# Tuning a minibinder against a bacterial ACB domain-containing protein

Target, a bacterial ACB domain-containing protein: MSLQEQFNQAQADSKNLSERPDNMTLLKIYALFKQGSSGDVTGERPGMTDFVARAKYDAWAGLKGTSQEEAQQQYVDLIEELKG

Starting minibinder, 94 residues: QSEKFLKRLMRKELRKIKRMKRKAKELGMSTYEYWMLGGGEDEEEGEDEEVDEPVFPILTQFAISVLLNPDADLDNIDELASKLVKKALKKASQ

Co-folded model of the target and the binder:
């Protein structure tokens, strides 16, 4: 399978993990997905009262500079690890 | 930041969470899937003031846990917000 096909499959698999990852891992999953699908973070950082949205933004921003291909590979690797 | 202020912020976040759970259900997907696809990001109502406060990371973790817990009881948001803020303040002081 191509990396793009693996990335798409990993996204589907992420919905059926046997154990719920902790919240830090969930933010990492989100961030790698956004970096792999959209590249570097865009838009303004959410305000303080939107602190969950801010956490999502910050997790994605932390991957700034990672290529989409690298992020896709890391996403696939993380999901495979979480599948056990 | 006062406890009353933190309760107000947490109530706002929990109301947003309740709307997100309802929207995900309407779309036929789990709240997890909805949130991962960017659900809730278009409902930003936050203030622009930056506040560095050690309790906010803890509140954030509690909010994400409520969002992704299908059994979370959101019938009394005021009570839940008060409970979570008090718990977070205690944890932040340790």
């Amino acid at each position: 399978m191509s990396l793009q096909e693996q990335f798409n499959q990993a996204q589907a698999d992420s919905k059926n993990l046997s154990e719920r990852p902790d919240n830090m891992t969930l933010l990492k999953i989100y961030a790698l997905f956004k970096q792999g699908s959209s590249g570097d973070v865009t838009g303004e950082r959410p305000g303080m009262t939107d602190f969950v949205a801010r956490a999502k933004y910050d997790a994605w921003a932390g991957l700034k500079g990672t290529s989409q291909e690298e992020a896709q590979q890391q996403y696939v690797d993380l999901i495979e690890e979480l599948k056990g | 930041q006062s406890e009353k202020f933190l309760k107000r912020l947490m109530r706002k976040e929990l109301r947003k969470i309740k709307r997100m759970k309802r929207k995900a259900k309407e779309l036929g997907m789990s709240t997890y899937e909805y949130w991962m696809l960017g659900g809730g990001e278009d409902e930003e109502e936050g203030e622009d003031e930056e506040v560095d406060e050690p309790v906010f990371p803890i509140l954030t973790q509690f909010a994400i846990s409520v969002l992704l817990n299908p059994d979370a009881d959101l019938d009394n948001i005021d009570e839940l917000a008060s409970k979570l803020v008090k718990k977070a303040l205690k944890k932040a002081s340790q």

The site on the target includes a largely nonpolar helical surface (Leu26, Leu27, Ile29, Tyr30) and a loop-to-helix stretch carrying Met48, Phe51 and Val52. The target's Lys15, Arg20, Asn23, Asp50 and Lys56 offer polar contacts. The binder meets this site mainly with three helices and a long acidic loop. All structures here are computed, so every effect on binding is a prediction, not a measurement.

## Trial 1

Is L9I likely to strengthen binding?

Result: No, it is probably neutral. Binder Leu9, in helix 1, rests against target Thr49. Isoleucine keeps that contact and also reaches target Phe51, but the two similar nonpolar side chains seem to serve equally well. The starting design stays.

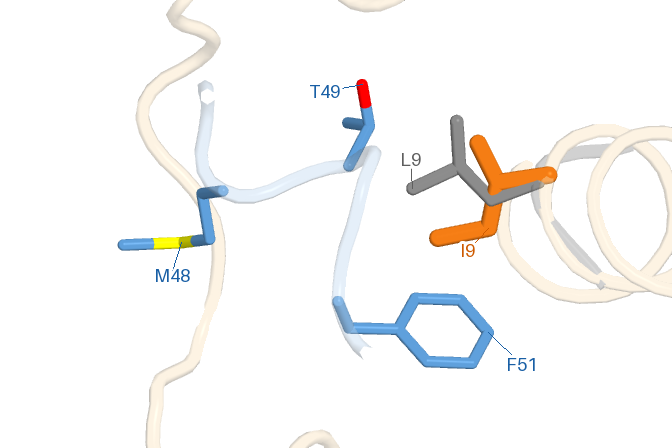
L9I, with the old side chain in gray, the new one in orange, and target Met48, Thr49 and Phe51 in blue. Each close-up shows one of several predicted models, with close polar atoms joined by dashes; the discussion ignores those that don't recur across predictions.

## Trial 2

What is the binding outcome of L68M?

Result: A predicted improvement. Binder Leu68, in helix 3, makes a backbone hydrogen bond to target Arg20. Methionine preserves it and also lies against target Arg20 and Leu26, probably helped by its longer, flexible nonpolar chain. Elsewhere, binder Tyr32 gains a hydrogen bond to target Ser14, while binder Val51 loses contact with target Met48. L68M is carried forward.

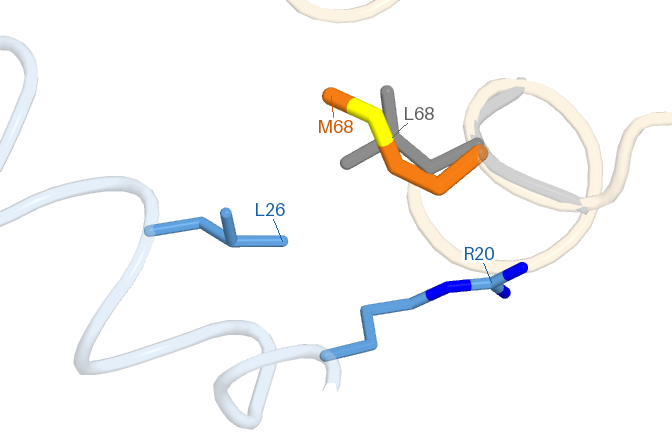
L68M beside target Arg20 and Leu26.

## Trial 3

Does M36A improve complementarity with the target?

Result: No, predicted binding is far worse. Binder Met36, in helix 2, nestles against target Leu26, Ile29 and Tyr30, whereas alanine only grazes target Tyr30 and Phe33. The short side chain probably leaves this hydrophobic patch underfilled. Binder Tyr32 and Met68 also lose contacts, and gains at binder Leu37 and Glu47 do not compensate. Met36 stays.

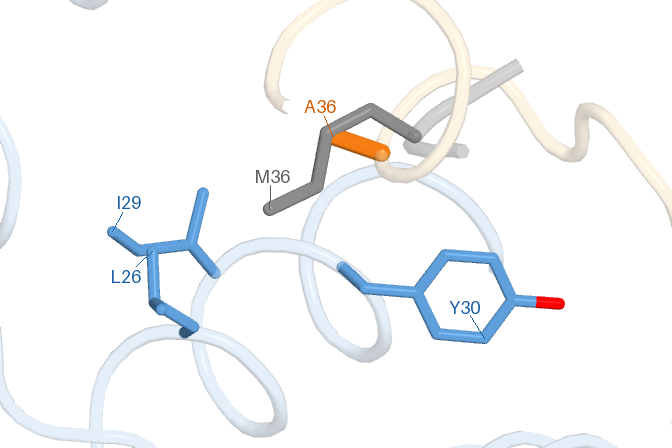
M36A with target Leu26, Ile29 and Tyr30.

## Trial 4

Is E45N likely to make the binder stickier toward the target?

Result: No, binding is likely unchanged. Glu45, in the binder's acidic loop, only brushes target Asp50. Asparagine removes a negative charge and forms a hydrogen bond with that aspartate, but such a bond may be worth little where water competes for it. The mutation is not kept.

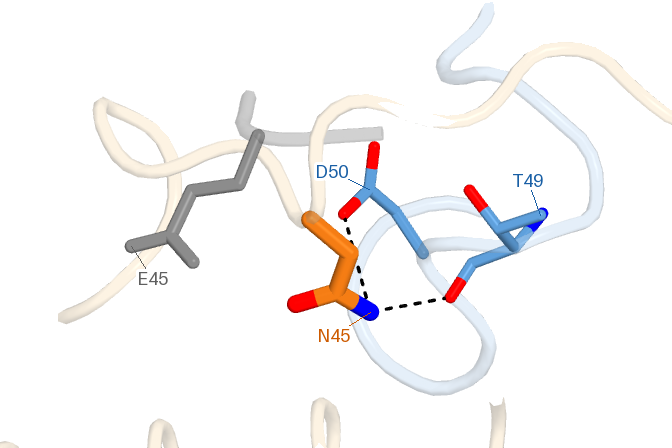
E45N near target Thr49 and Asp50.

## Trial 5

Are E13L and M68D together likely to strengthen binding?

Result: No, they probably weaken it greatly. Binder Glu13, in helix 1, sits near the like-charged target Asp50, but contacts target Phe51 and Val52 and hydrogen-bonds to the Phe51 backbone. Leucine's side chain cannot make that bond, and aspartate at binder position 68 lacks methionine's nonpolar reach. The variant cannot be placed reliably on the target, so its contacts are unknown and neither mutation can be singled out. Both are dropped.

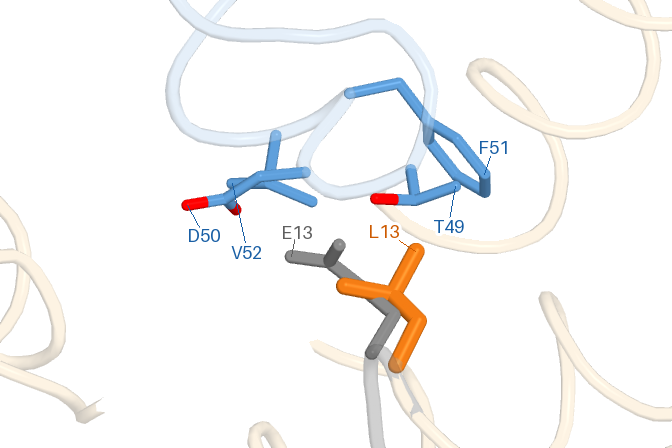
E13L with target Thr49, Asp50, Phe51 and Val52.

## Trial 6

What is the binding outcome of L37I with N69E?

Result: No meaningful shift is predicted. Binder Leu37, in helix 2, skims target Gln11 and Phe33, and isoleucine skims only Gln11. Replacing the binder's loop residue Asn69 with glutamate turns a faint contact with target Arg20 into a salt bridge, and binder Glu47 adds a backbone hydrogen bond to target Thr49. The cost of shedding water may offset these polar gains. Neither mutation is kept.

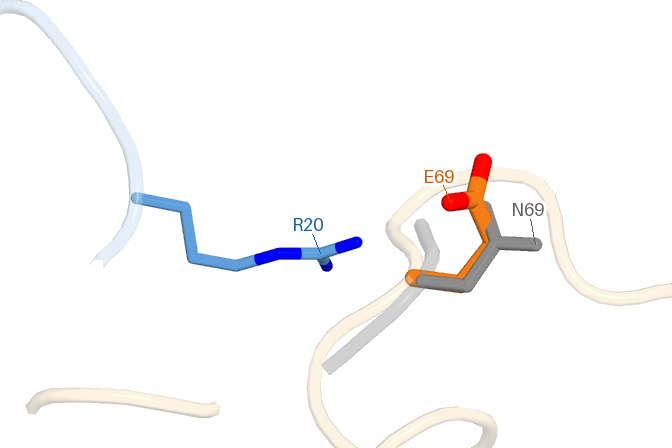
N69E beside target Arg20.

## Trial 7

Do K4E and F56R improve complementarity at the interface?

Result: Yes, modelled binding improves. Binder position 4, in helix 1, makes no lasting target contact before or after. In helix 3, binder Phe56 touches target Met48, while arginine spans both Met48 and Phe51, despite nearing the positive target Arg54. Binder Leu9 and Thr60 gain contact with target Phe51, and binder Val51 with target Met48, though binder Glu13 stops packing against target Val52.

Fuller coverage of this nonpolar stretch plausibly explains the gain, but neither mutation is tested alone. Both join L68M in the best design so far.

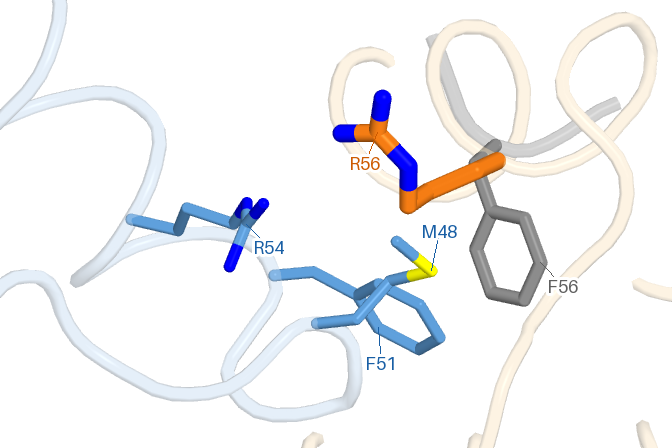
F56R with target Met48, Phe51 and Arg54.

## Trial 8

Are E33P and M68Q likely to make the binder stickier?

Result: No, likely far less sticky. Binder Glu33, in helix 2, forms a salt bridge with target Lys15. Proline removes the charge and tends to disrupt helices, while glutamine puts a polar amide where binder Met68 meets target Arg20 and Leu26. Either could be responsible, and the variant has no dependable bound arrangement to inspect. Both are dropped.

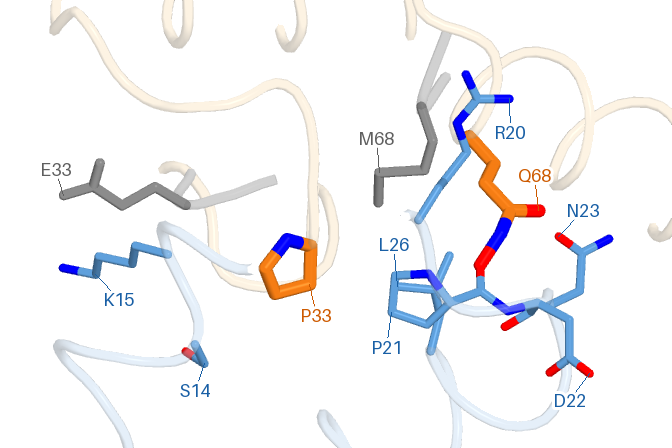
M68Q and E33P with target residues including Lys15, Arg20, Asn23 and Leu26.

## Trial 9

Are K16Y and R56W likely to strengthen binding?

Result: No, they probably weaken it sharply. Binder Lys16, in helix 1, forms a salt bridge with target Asp50, whereas tyrosine finds no stable partner. Tryptophan at binder position 56 keeps target Met48 and Phe51 and adds Thr49, but binder Ile64 loses target Val52. The missing salt bridge or the bulky new ring could account for the decline. Neither mutation is kept.

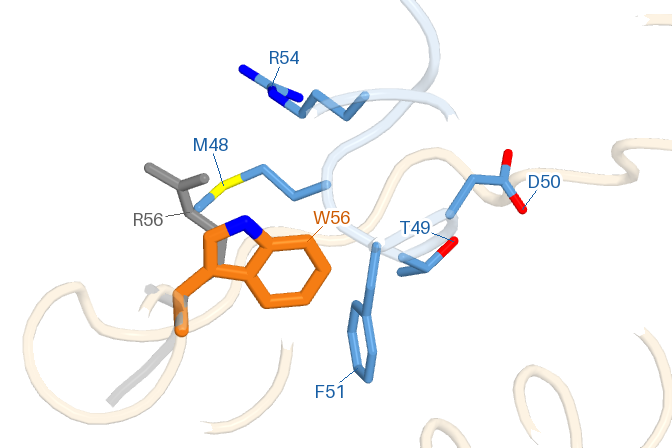
R56W with target Met48, Thr49, Asp50, Phe51 and Arg54.

## Trial 10

What is the binding outcome of G46D?

Result: No meaningful shift is expected. In the best design so far, the binder's loop residue Gly46 has only marginal contact with target Asp50. Aspartate makes no persistent contact, so its charge probably stays too distant to matter. Gly46 stays.

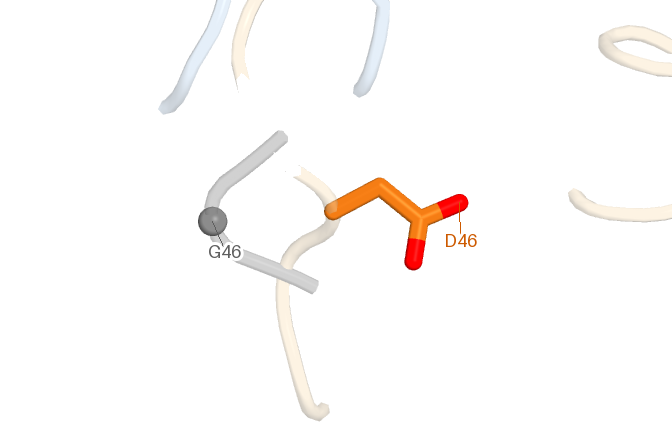
G46D, with no target residue close enough to be drawn.

## Trial 11

Does M68E improve complementarity with the target?

Result: No, computed binding is much worse. Glutamate still touches target Leu26 and trades methionine's packing against target Arg20 for a salt bridge. Meanwhile, binder Tyr32 loses contact with target Lys15, and binder Met36 with target Leu26. This single mutation suggests that nonpolar packing here is worth more than a charge pair. Met68 stays.

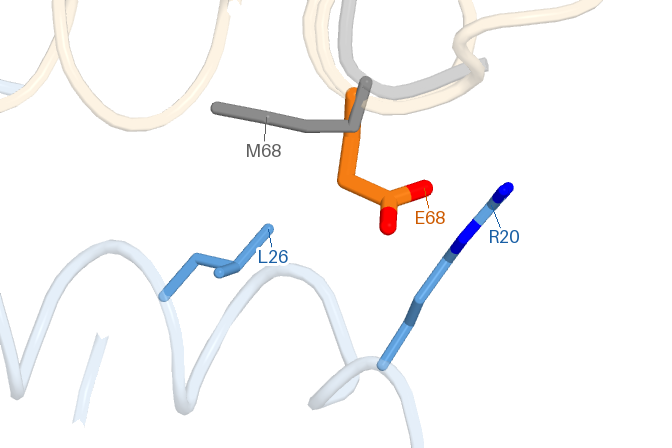
M68E beside target Arg20 and Leu26.

## Trial 12

Is F5K likely to make the binder stickier?

Result: No, it is likely about as sticky as before. Binder Phe5, in helix 1, does not engage the target consistently, and neither does lysine. That probably explains why such a large chemical change has so little effect. The mutation is not kept.

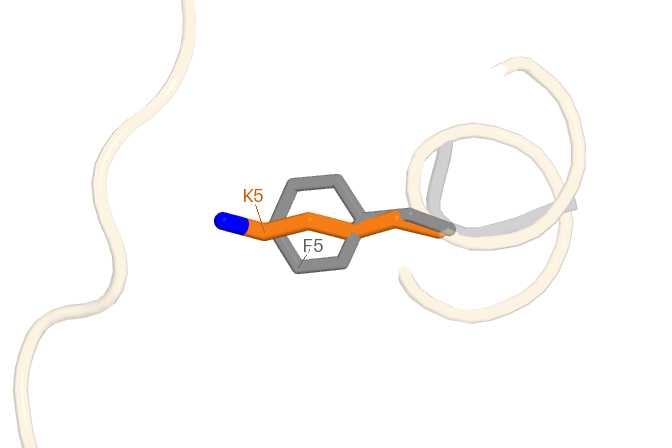
F5K, with no target residue near enough to appear.

## Trial 13

Is L37Q likely to strengthen binding?

Result: No, it is probably neutral. Binder Leu37 has only a glancing contact with target Gln11, and glutamine has no steady one. Unlike its neighbor Met36, this helix 2 position appears peripheral to the interface. Leu37 stays.

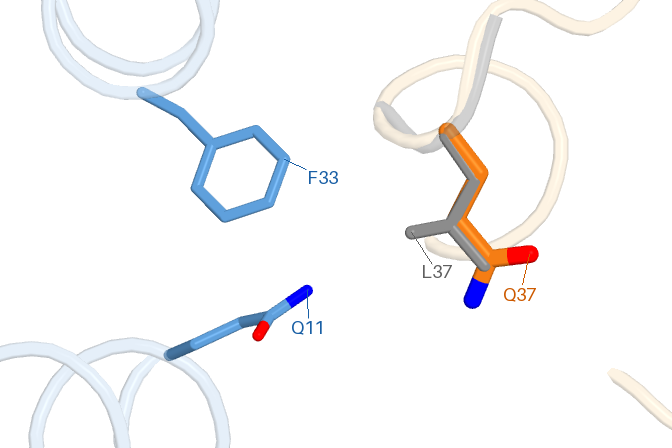
L37Q near target Gln11 and Phe33.

## Trial 14

What is the binding outcome of R56I with M68W?

Result: A large predicted reduction. Isoleucine at binder position 56 retains target Phe51 but loses Met48. Tryptophan at binder position 68 keeps target Arg20 and Leu26 and adds Pro21. Binder Glu13 regains packing against target Val52, but binder Leu9 loses target Phe51 and binder Trp35 loses target Leu26. Too little reach at 56, too much bulk at 68, or both may disturb the fit. The pair is dropped.

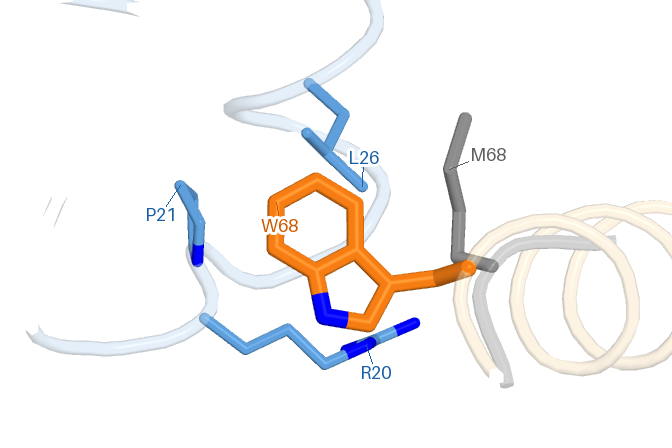
M68W with target Arg20, Pro21 and Leu26.

## Trial 15

Do E50W and I64N improve complementarity at the interface?

Result: No, predicted binding worsens greatly. Binder loop position 50 only grazes target Met48 with either side chain. Binder Ile64, in helix 3, fits against target Asn23, Leu27 and Val52, and asparagine keeps only Asn23. Contacts shift at binder Trp35 and Met36, and binder Gln61 loses a hydrogen bond to target Asn23. Lost hydrophobic packing at 64 is the likelier cause, although it is not isolated. Neither mutation is kept.

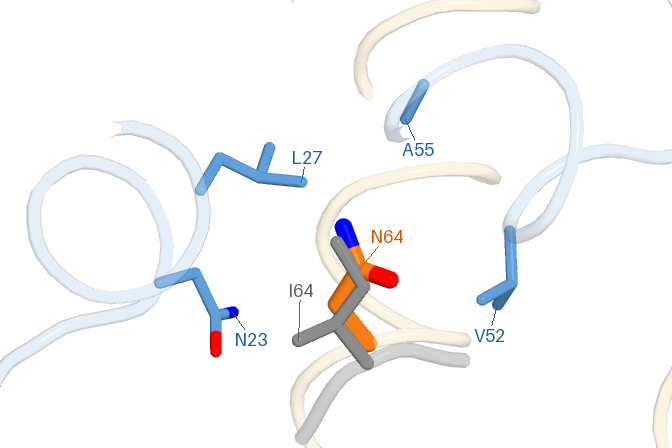
I64N with target Asn23, Leu27, Val52 and Ala55.

## Trial 16

Are E13H and I64Y likely to make the binder stickier?

Result: No, likely much less sticky. Binder Glu13 now leans on target Phe51 and hydrogen-bonds to the backbone of target Val52, which histidine may not reproduce. Tyrosine may be too large for the space binder Ile64 fills beside target Leu27 and Val52. No trustworthy placement of the variant emerges, so contacts cannot settle the cause. Both are dropped.

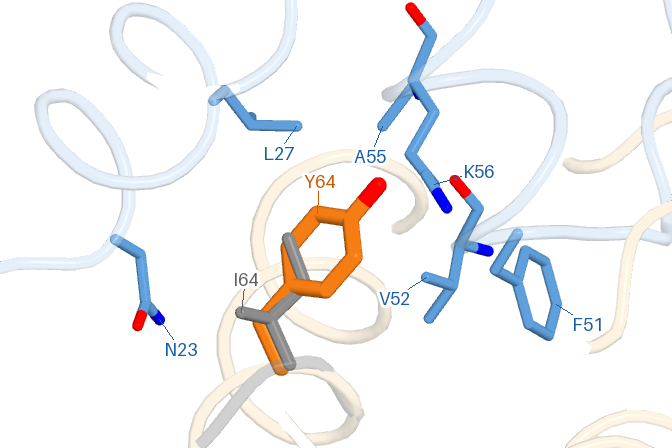
I64Y, laid onto the earlier design's pose, with target residues including Asn23, Leu27, Phe51 and Val52.

## What this target wants from a binder

The best design overall carries K4E, F56R and L68M. It is predicted to bind far better than the starting design, with a confidently modelled interface.

Final sequence: QSEEFLKRLMRKELRKIKRMKRKAKELGMSTYEYWMLGGGEDEEEGEDEEVDEPVRPILTQFAISVLMNPDADLDNIDELASKLVKKALKKASQ

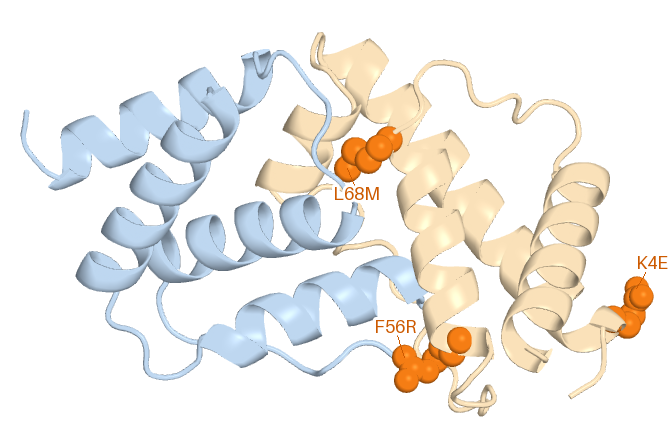
The final complex, with the target in pale blue, the binder in pale orange, and the K4E, F56R and L68M side chains as orange spheres.

The predictions favor well-fitted nonpolar side chains around target Leu26 and Leu27. Methionine at binder positions 36 and 68 has the most direct support, while the case for Ile64 rests on paired mutations. The binder's aromatic Tyr32 and Trp35 also cover this surface, though neither is varied.

They also favor enclosing target Met48 and Phe51, here with binder Leu9, Met10, Val51, Leu59, Thr60 and the long side chain of Arg56. The favored design keeps salt bridges from binder Lys16, Glu33 and Glu41 to target Asp50, Lys15 and Lys56, respectively. Hydrogen bonds link binder Gln61 and Ser65 to target Asn23, and binder Glu13 to the target backbone.

The predictions disfavor cutting binder Met36 down to alanine or making position 68 acidic, even for a salt bridge. Paired mutations also suggest caution with polar or bulky aromatic residues at binder positions 64 and 68, proline in helix 2, and replacing Glu13, Lys16 or Arg56. The changes tried at binder positions 5, 37, 45, 46 and 69 make little predicted difference, even when they add a polar contact.